User: An isoleucine on a beta strand lies at the heart of this site on the acetolactate synthase small subunit from Alteromonadaceae. How does the starting nanobody meet it?

Target sequence: MQYQIELHLNNQPAALERVLQVVRYRQFQLEALQMQPQGQDKLTVQLKVSGQQSINILTSQLNKLYDLARLTIQHELPLQATA

Starting nanobody: DVQLVESGGGLVQAGGSLRVSCAASGRTEIILSSGWFRQAPGKEREFVAAIDRYGRSTYYADSVKGRFTISRDSAKNTVYLQMNSLKPEDTAVYYCAASNTIYKGGPKYPEDYDYWGQGTQVTVSS

Advisor: That residue is target I73, with each chain numbered sequentially rather than by an antibody scheme. Binder I30 and L32 in CDR1 rest against it, while CDR3 pairs backbone to backbone with target A69, L71 and I73. CDR2 faces a target helix carrying N56, T59 and S60. Every structure here, and every gain, loss or lack of effect, is computed rather than measured. Each step is compared with the parent, the best design so far.

User: What happens with E29F and R53D?

Advisor: Predicted binding is essentially unchanged, so neither replacement is kept. In CDR1, E29 hydrogen-bonds to target Y3 and touches I55, whereas F29 only grazes H75. In CDR2, D53 trades the arginine's hydrogen bond to target N56 for bonds to S60 and N63, while binder Y54 loses its bonds to the helix. Gains and losses may cancel.

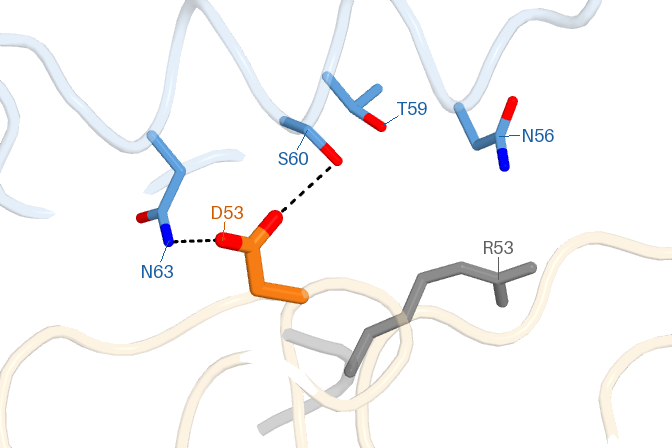
R53D near target N56, S60 and N63, with the old side chain gray, the new one orange and target residues blue. Dashes in these pictures mark polar contacts in a single prediction; the text goes by what most predictions agree on, which may be fewer bonds.

User: What about I102L in CDR3?

Advisor: It reduces predicted binding and is dropped. Binder I102 lies against target N63 and shares a backbone hydrogen bond with L71. The leucine variant cannot be placed reliably, so its contacts are unknown. Isoleucine branches next to the backbone and favors extended strands, which may matter for this pairing.

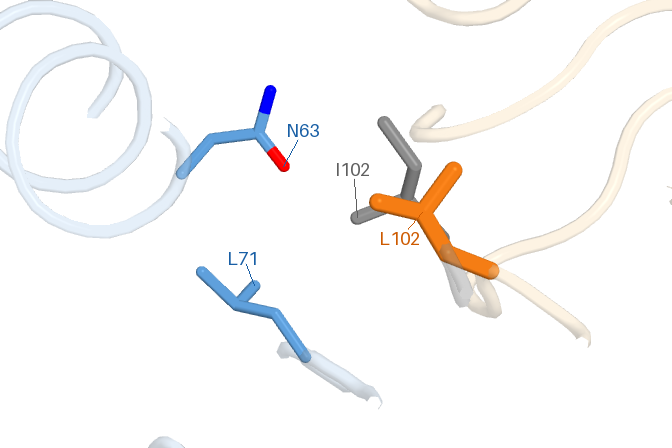
I102L laid onto the parent's pose, beside target N63 and L71.

User: And E29D with I30V in CDR1?

Advisor: The pair leaves predicted binding about the same, and the parent stays. The shorter D29 still hydrogen-bonds to target Y3 but no longer rests against Y3 or I55. Binder V30 touches target Q74 and H75 instead of I73, so the smaller side chains appear to shift contacts without a net benefit.

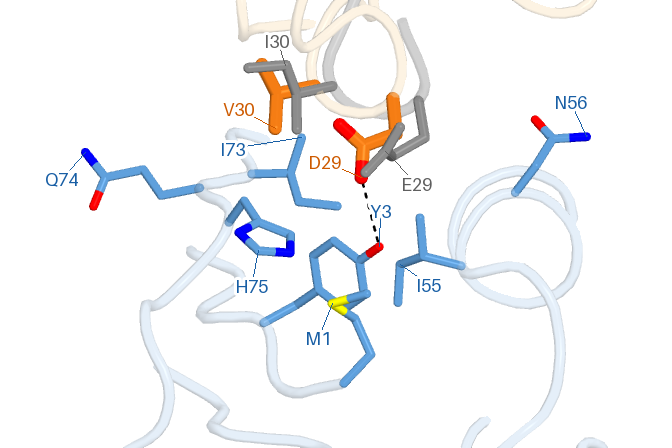
E29D and I30V with target Y3, I55, I73, Q74 and H75.

User: How do I30G and Y54F fare?

Advisor: Predicted binding is reduced, and both are discarded. Glycine removes the binder side chain that covers target I73 and makes CDR1 more flexible. Phenylalanine removes the hydroxyl of binder Y54, a residue that hydrogen-bonds to target T59 and the S60 backbone. The new arrangement is uncertain, and this step alone cannot separate the two effects.

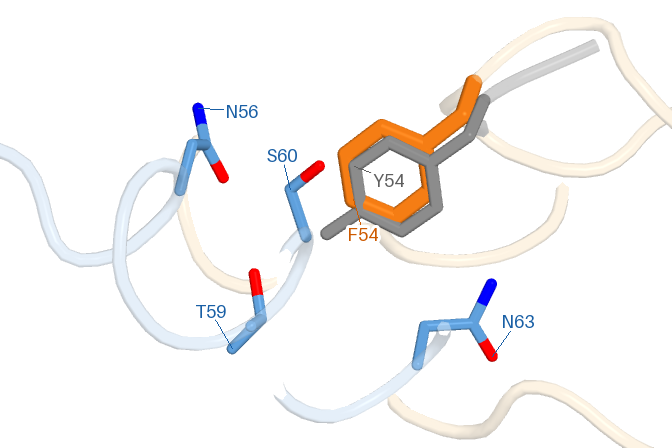
Y54F beside target N56, T59, S60 and N63.

User: What does E111S do?

Advisor: Predicted binding is effectively unchanged, so it is not retained. This CDR3 position has no lasting contact with the target as either glutamate or serine, and its charge seems to matter little.

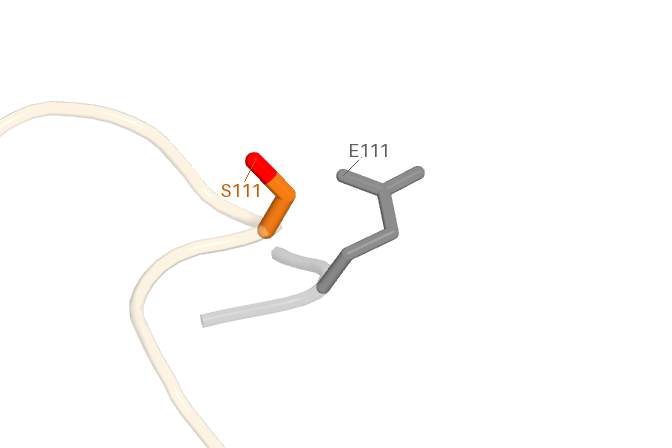
E111S, with no target residue close enough to draw.

User: What about I30L?

Advisor: Predicted binding is improved, and this becomes the parent. Where binder I30 touches only target I73, leucine reaches Y3, I73, Q74 and H75. Its branch sits farther from the backbone, which probably spreads the same nonpolar bulk better over this patch. Binder N100 loses a hydrogen bond to the target I73 backbone, apparently an affordable cost.

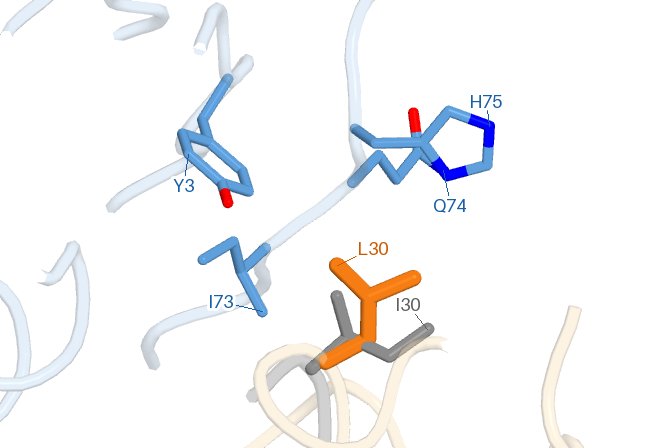
I30L among target Y3, I73, Q74 and H75.

User: And L30F together with Y54F?

Advisor: There is no real change in predicted binding, so the parent stands. Binder F30 covers the same target residues as leucine, and F54 lies along target T59, S60 and N63 without the tyrosine's hydrogen bonds. Binder N100 regains its lost bond, but R27 and E29 lose theirs to target Y3, and R27 leaves target H75. The ring at position 30 may displace its CDR1 neighbors.

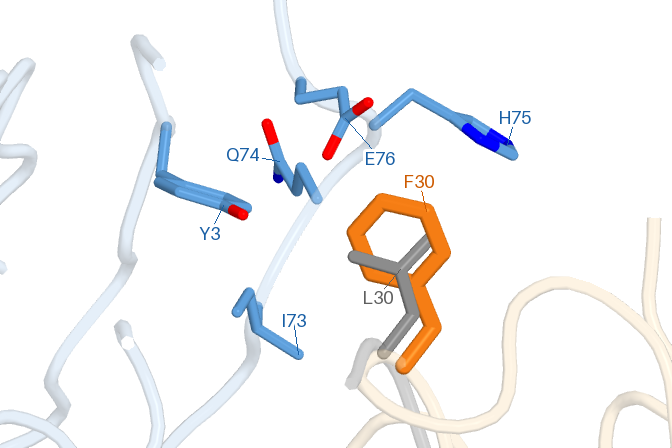
L30F with target Y3, I73, Q74, H75 and E76.

User: What comes of L32F and R53H?

Advisor: Predicted binding is greatly reduced, and neither is kept. In the parent, L32 sits against target I73 and R53 hydrogen-bonds to target N56. The variant has no dependable placement. A bulky ring might crowd I73, and histidine might fit poorly against the helix, but either replacement could be responsible.

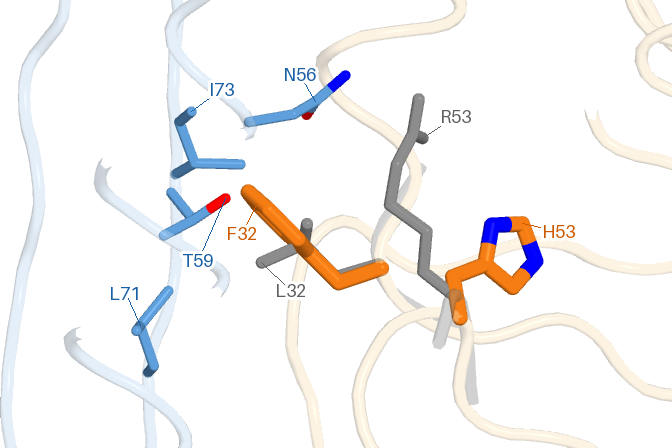
L32F and R53H laid onto the parent's pose, near target N56, T59, L71 and I73.

User: How about R27K and L30R in CDR1?

Advisor: Together they sharply reduce predicted binding and are dropped. Binder R27 hydrogen-bonds to target Y3 and leans on H75, next to the patch that binder L30 covers. How the variant would sit is unclear. Burying a charge in place of leucine is a plausible penalty, though the lysine may contribute.

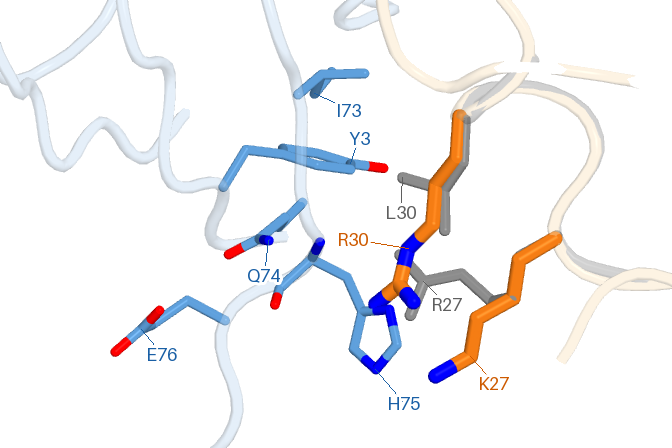
R27K and L30R laid onto the parent's pose, near target Y3, I73, Q74 and H75.

User: And R27Y with Y54K?

Advisor: Predicted binding is reduced, so the parent remains. Binder Y27 keeps contact with target H75 but lacks the bond to Y3, and binder L30 also loses Y3. In CDR2, K54 still touches target S60, but gives up the tyrosine's hydrogen bonds and brings a positive charge near target K64. Both repulsion and the looser hold on Y3 could count.

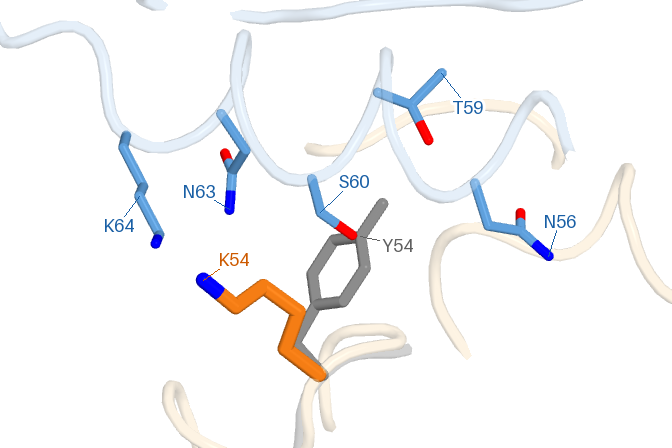
Y54K near target T59, S60, N63 and K64.

User: What does Y54F do alone?

Advisor: It improves predicted binding and is carried forward. Binder Y54 hydrogen-bonds to target T59 and the S60 backbone, while F54 simply lies against N56, T59 and S60. Those bonds may not repay the cost of taking the hydroxyl out of water. This suggests that G30 and F30 were the less favorable partners in the earlier pairs containing Y54F.

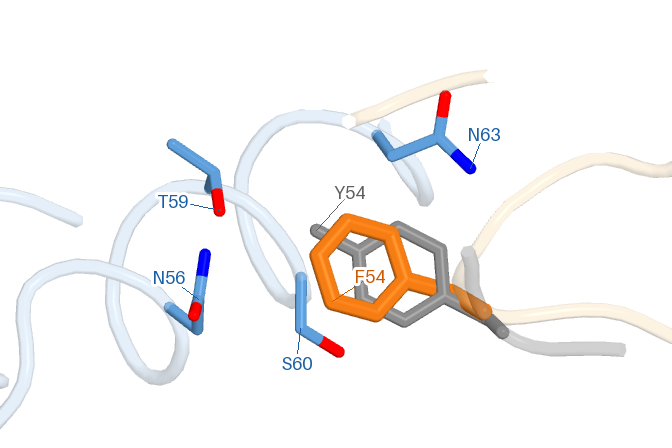
Y54F alongside target N56, T59, S60 and N63.

User: What about R53A and Y103Q?

Advisor: Predicted binding is improved, and both join the parent. In CDR2, alanine gives up the arginine's contact with target N56, hydrogen bond included. In CDR3, glutamine rests on target R70 just as tyrosine does. The contacts do not explain the gain, and neither replacement can be credited alone.

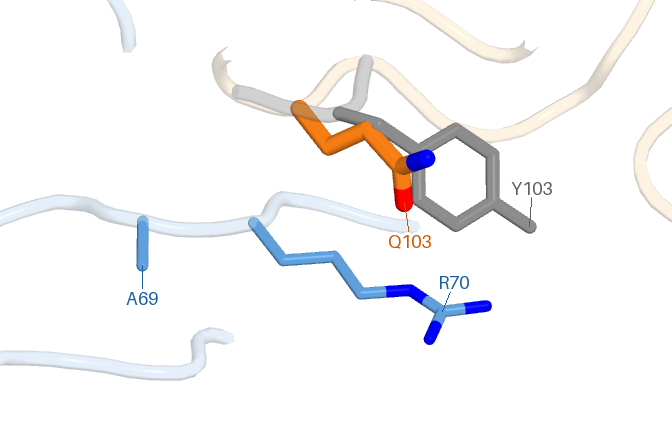
Y103Q beside target A69 and R70.

User: How does S33T fare?

Advisor: Predicted binding stays about level, and serine is retained. Although this CDR1 position adjoins binder L32, neither serine nor threonine engages the target consistently.

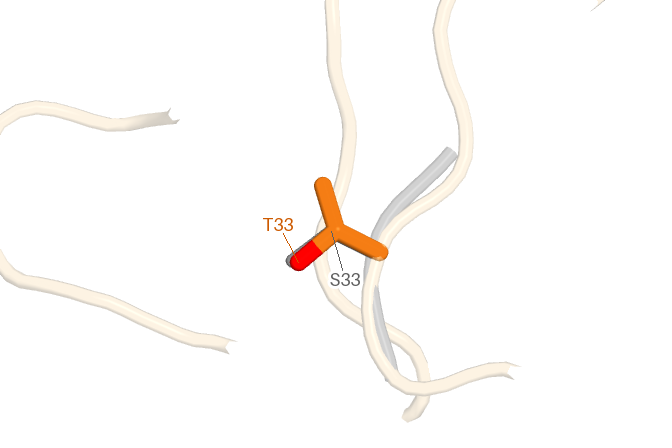
S33T, with no target residue near enough to show.

User: And K108T?

Advisor: It leaves predicted binding practically unchanged and is not adopted. The replacement removes a positive charge from CDR3, but neither side chain holds a contact with the target.

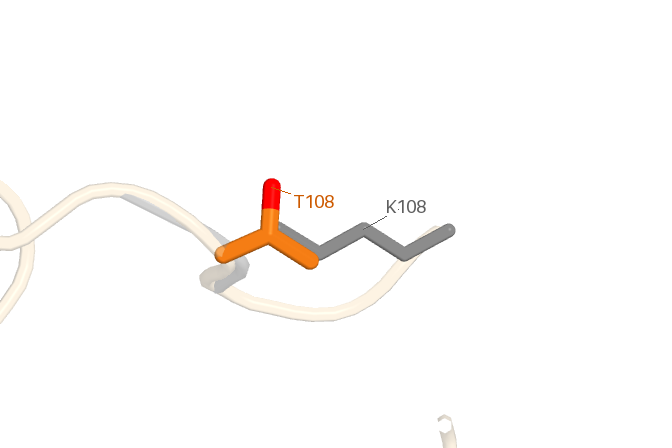
K108T, with no target residue within drawing range.

User: What happens with K104R and E111S?

Advisor: Predicted binding is about the same, so neither is carried forward. Binder K104 in CDR3 pairs its backbone with target A69. Arginine preserves that bond, rests against A69 and adds a hydrogen bond to the target L68 backbone, while binder position 111 stays unengaged. Extra contacts do not guarantee a gain.

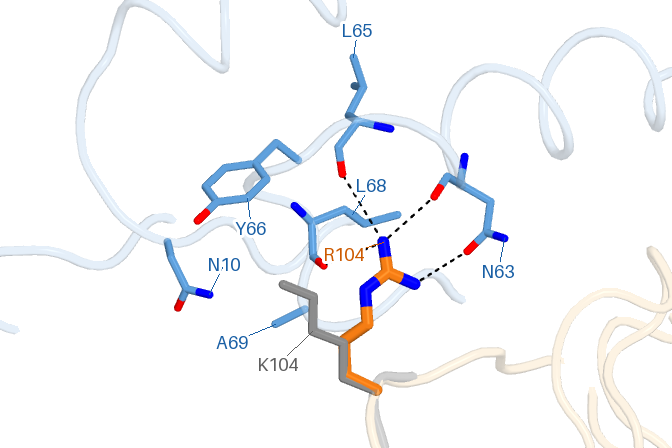
K104R near target N63, L65, L68 and A69.

User: What about T101M?

Advisor: Predicted binding is strongly reduced, and threonine stays. Binder T101 sits within the paired stretch of CDR3, touching target R70 and hydrogen-bonding to T72. The methionine variant has no trustworthy structure on the target. It lacks both the hydroxyl and the strand-favoring branch of threonine, and its length may also be hard to accommodate.

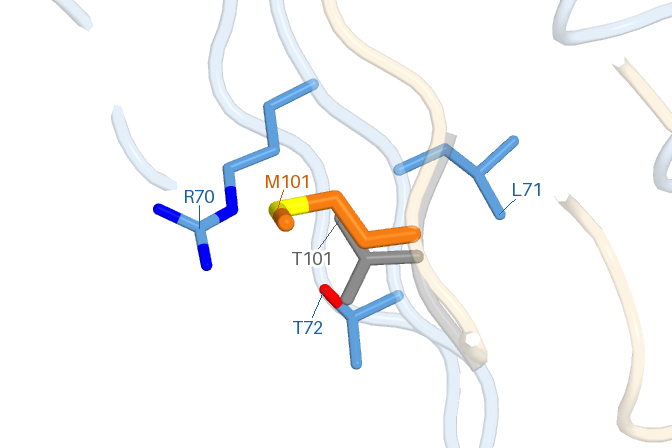
T101M laid onto the parent's pose, beside target R70, L71 and T72.

User: And K104R with G106P?

Advisor: This pair improves predicted binding and makes the new parent. Beyond the lysine's backbone bond to target A69, R104 rests on A69 and hydrogen-bonds to the N63 side chain and the backbones of N63, L65 and L68. Arginine's broad, charged tip suits such a cluster of carbonyl oxygens. Binder Q103 loses its contact with target R70.

Binder position 106 has no steady contact as glycine or proline. Since K104R brings no gain alongside E111S, proline may stiffen CDR3 and help position the arginine, but no step tests G106P alone.

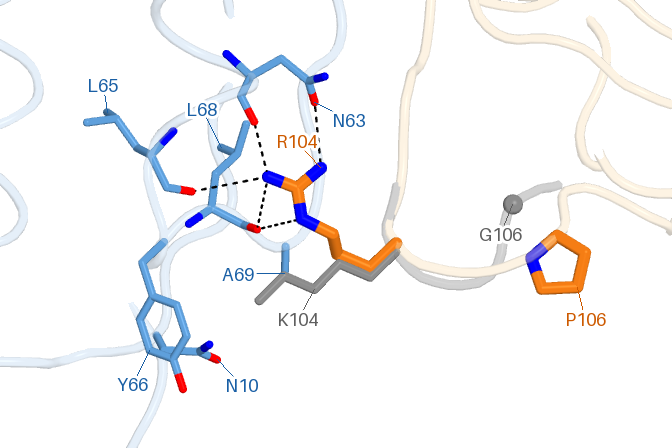
K104R and G106P with target N63, L65, L68 and A69.

User: What does K108T do in this parent?

Advisor: Predicted binding is again essentially unchanged, so lysine remains. Even with proline nearby in CDR3, neither residue at binder position 108 settles against the target.

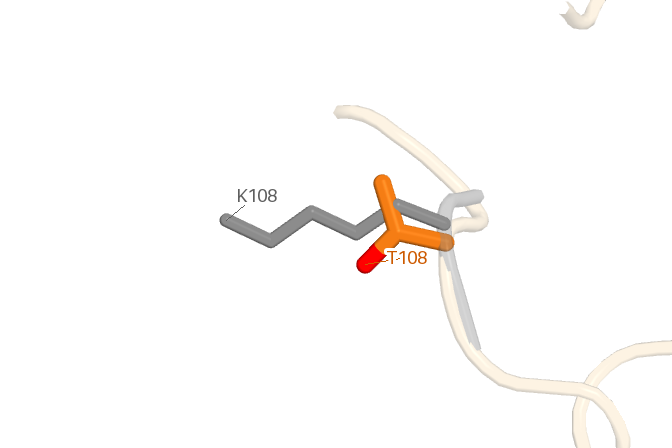
K108T, with no target residue close enough to appear.

User: Which design is best overall?

Advisor: The one carrying I30L, R53A, Y54F, Y103Q, K104R and G106P. Its predicted binding is greatly improved over the start, and its interface is modelled with confidence.

Final nanobody: DVQLVESGGGLVQAGGSLRVSCAASGRTELILSSGWFRQAPGKEREFVAAIDAFGRSTYYADSVKGRFTISRDSAKNTVYLQMNSLKPEDTAVYYCAASNTIQRGPPKYPEDYDYWGQGTQVTVSS

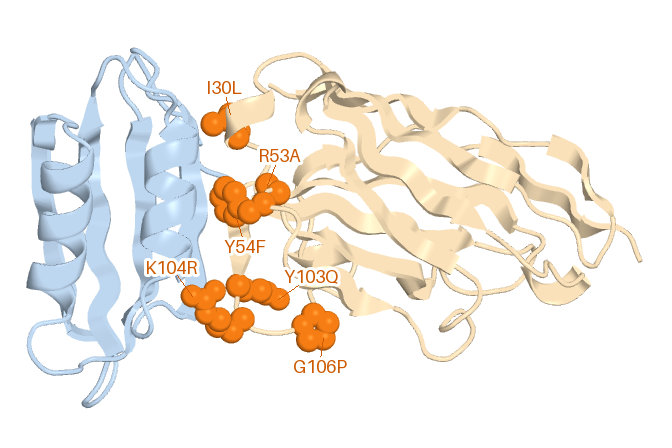
The whole final complex, with the target pale blue, the binder pale orange and side chains that differ from the start as orange spheres.

User: So what does this target want from a binder?

Advisor: The predictions favor a CDR3 that runs along the target strand, with binder N100, I102 and R104 pairing with the backbones of I73, L71 and A69. Side chains branched near the backbone seem to suit this stretch: threonine at 101, which also bonds to target T72, and isoleucine at 102. Arginine at 104, together with proline at 106, reaches the target backbone around N63, L65 and L68.

In CDR1, they favor medium nonpolar side chains, with L30 and L32 covering target I73, flanked by R27 and E29 bonding to target H75 and Y3. In CDR2, phenylalanine at 54 suits the helix better than tyrosine, and position 53 need not make contact. The replacements at binder 33, 108 and 111 make little difference.

The predictions argue against methionine at binder 101 and leucine at 102. Less certainly, because each comes with a second replacement, they also disfavor glycine or arginine at 30, a bulky ring at 32, and a positive charge at 54 near target K64.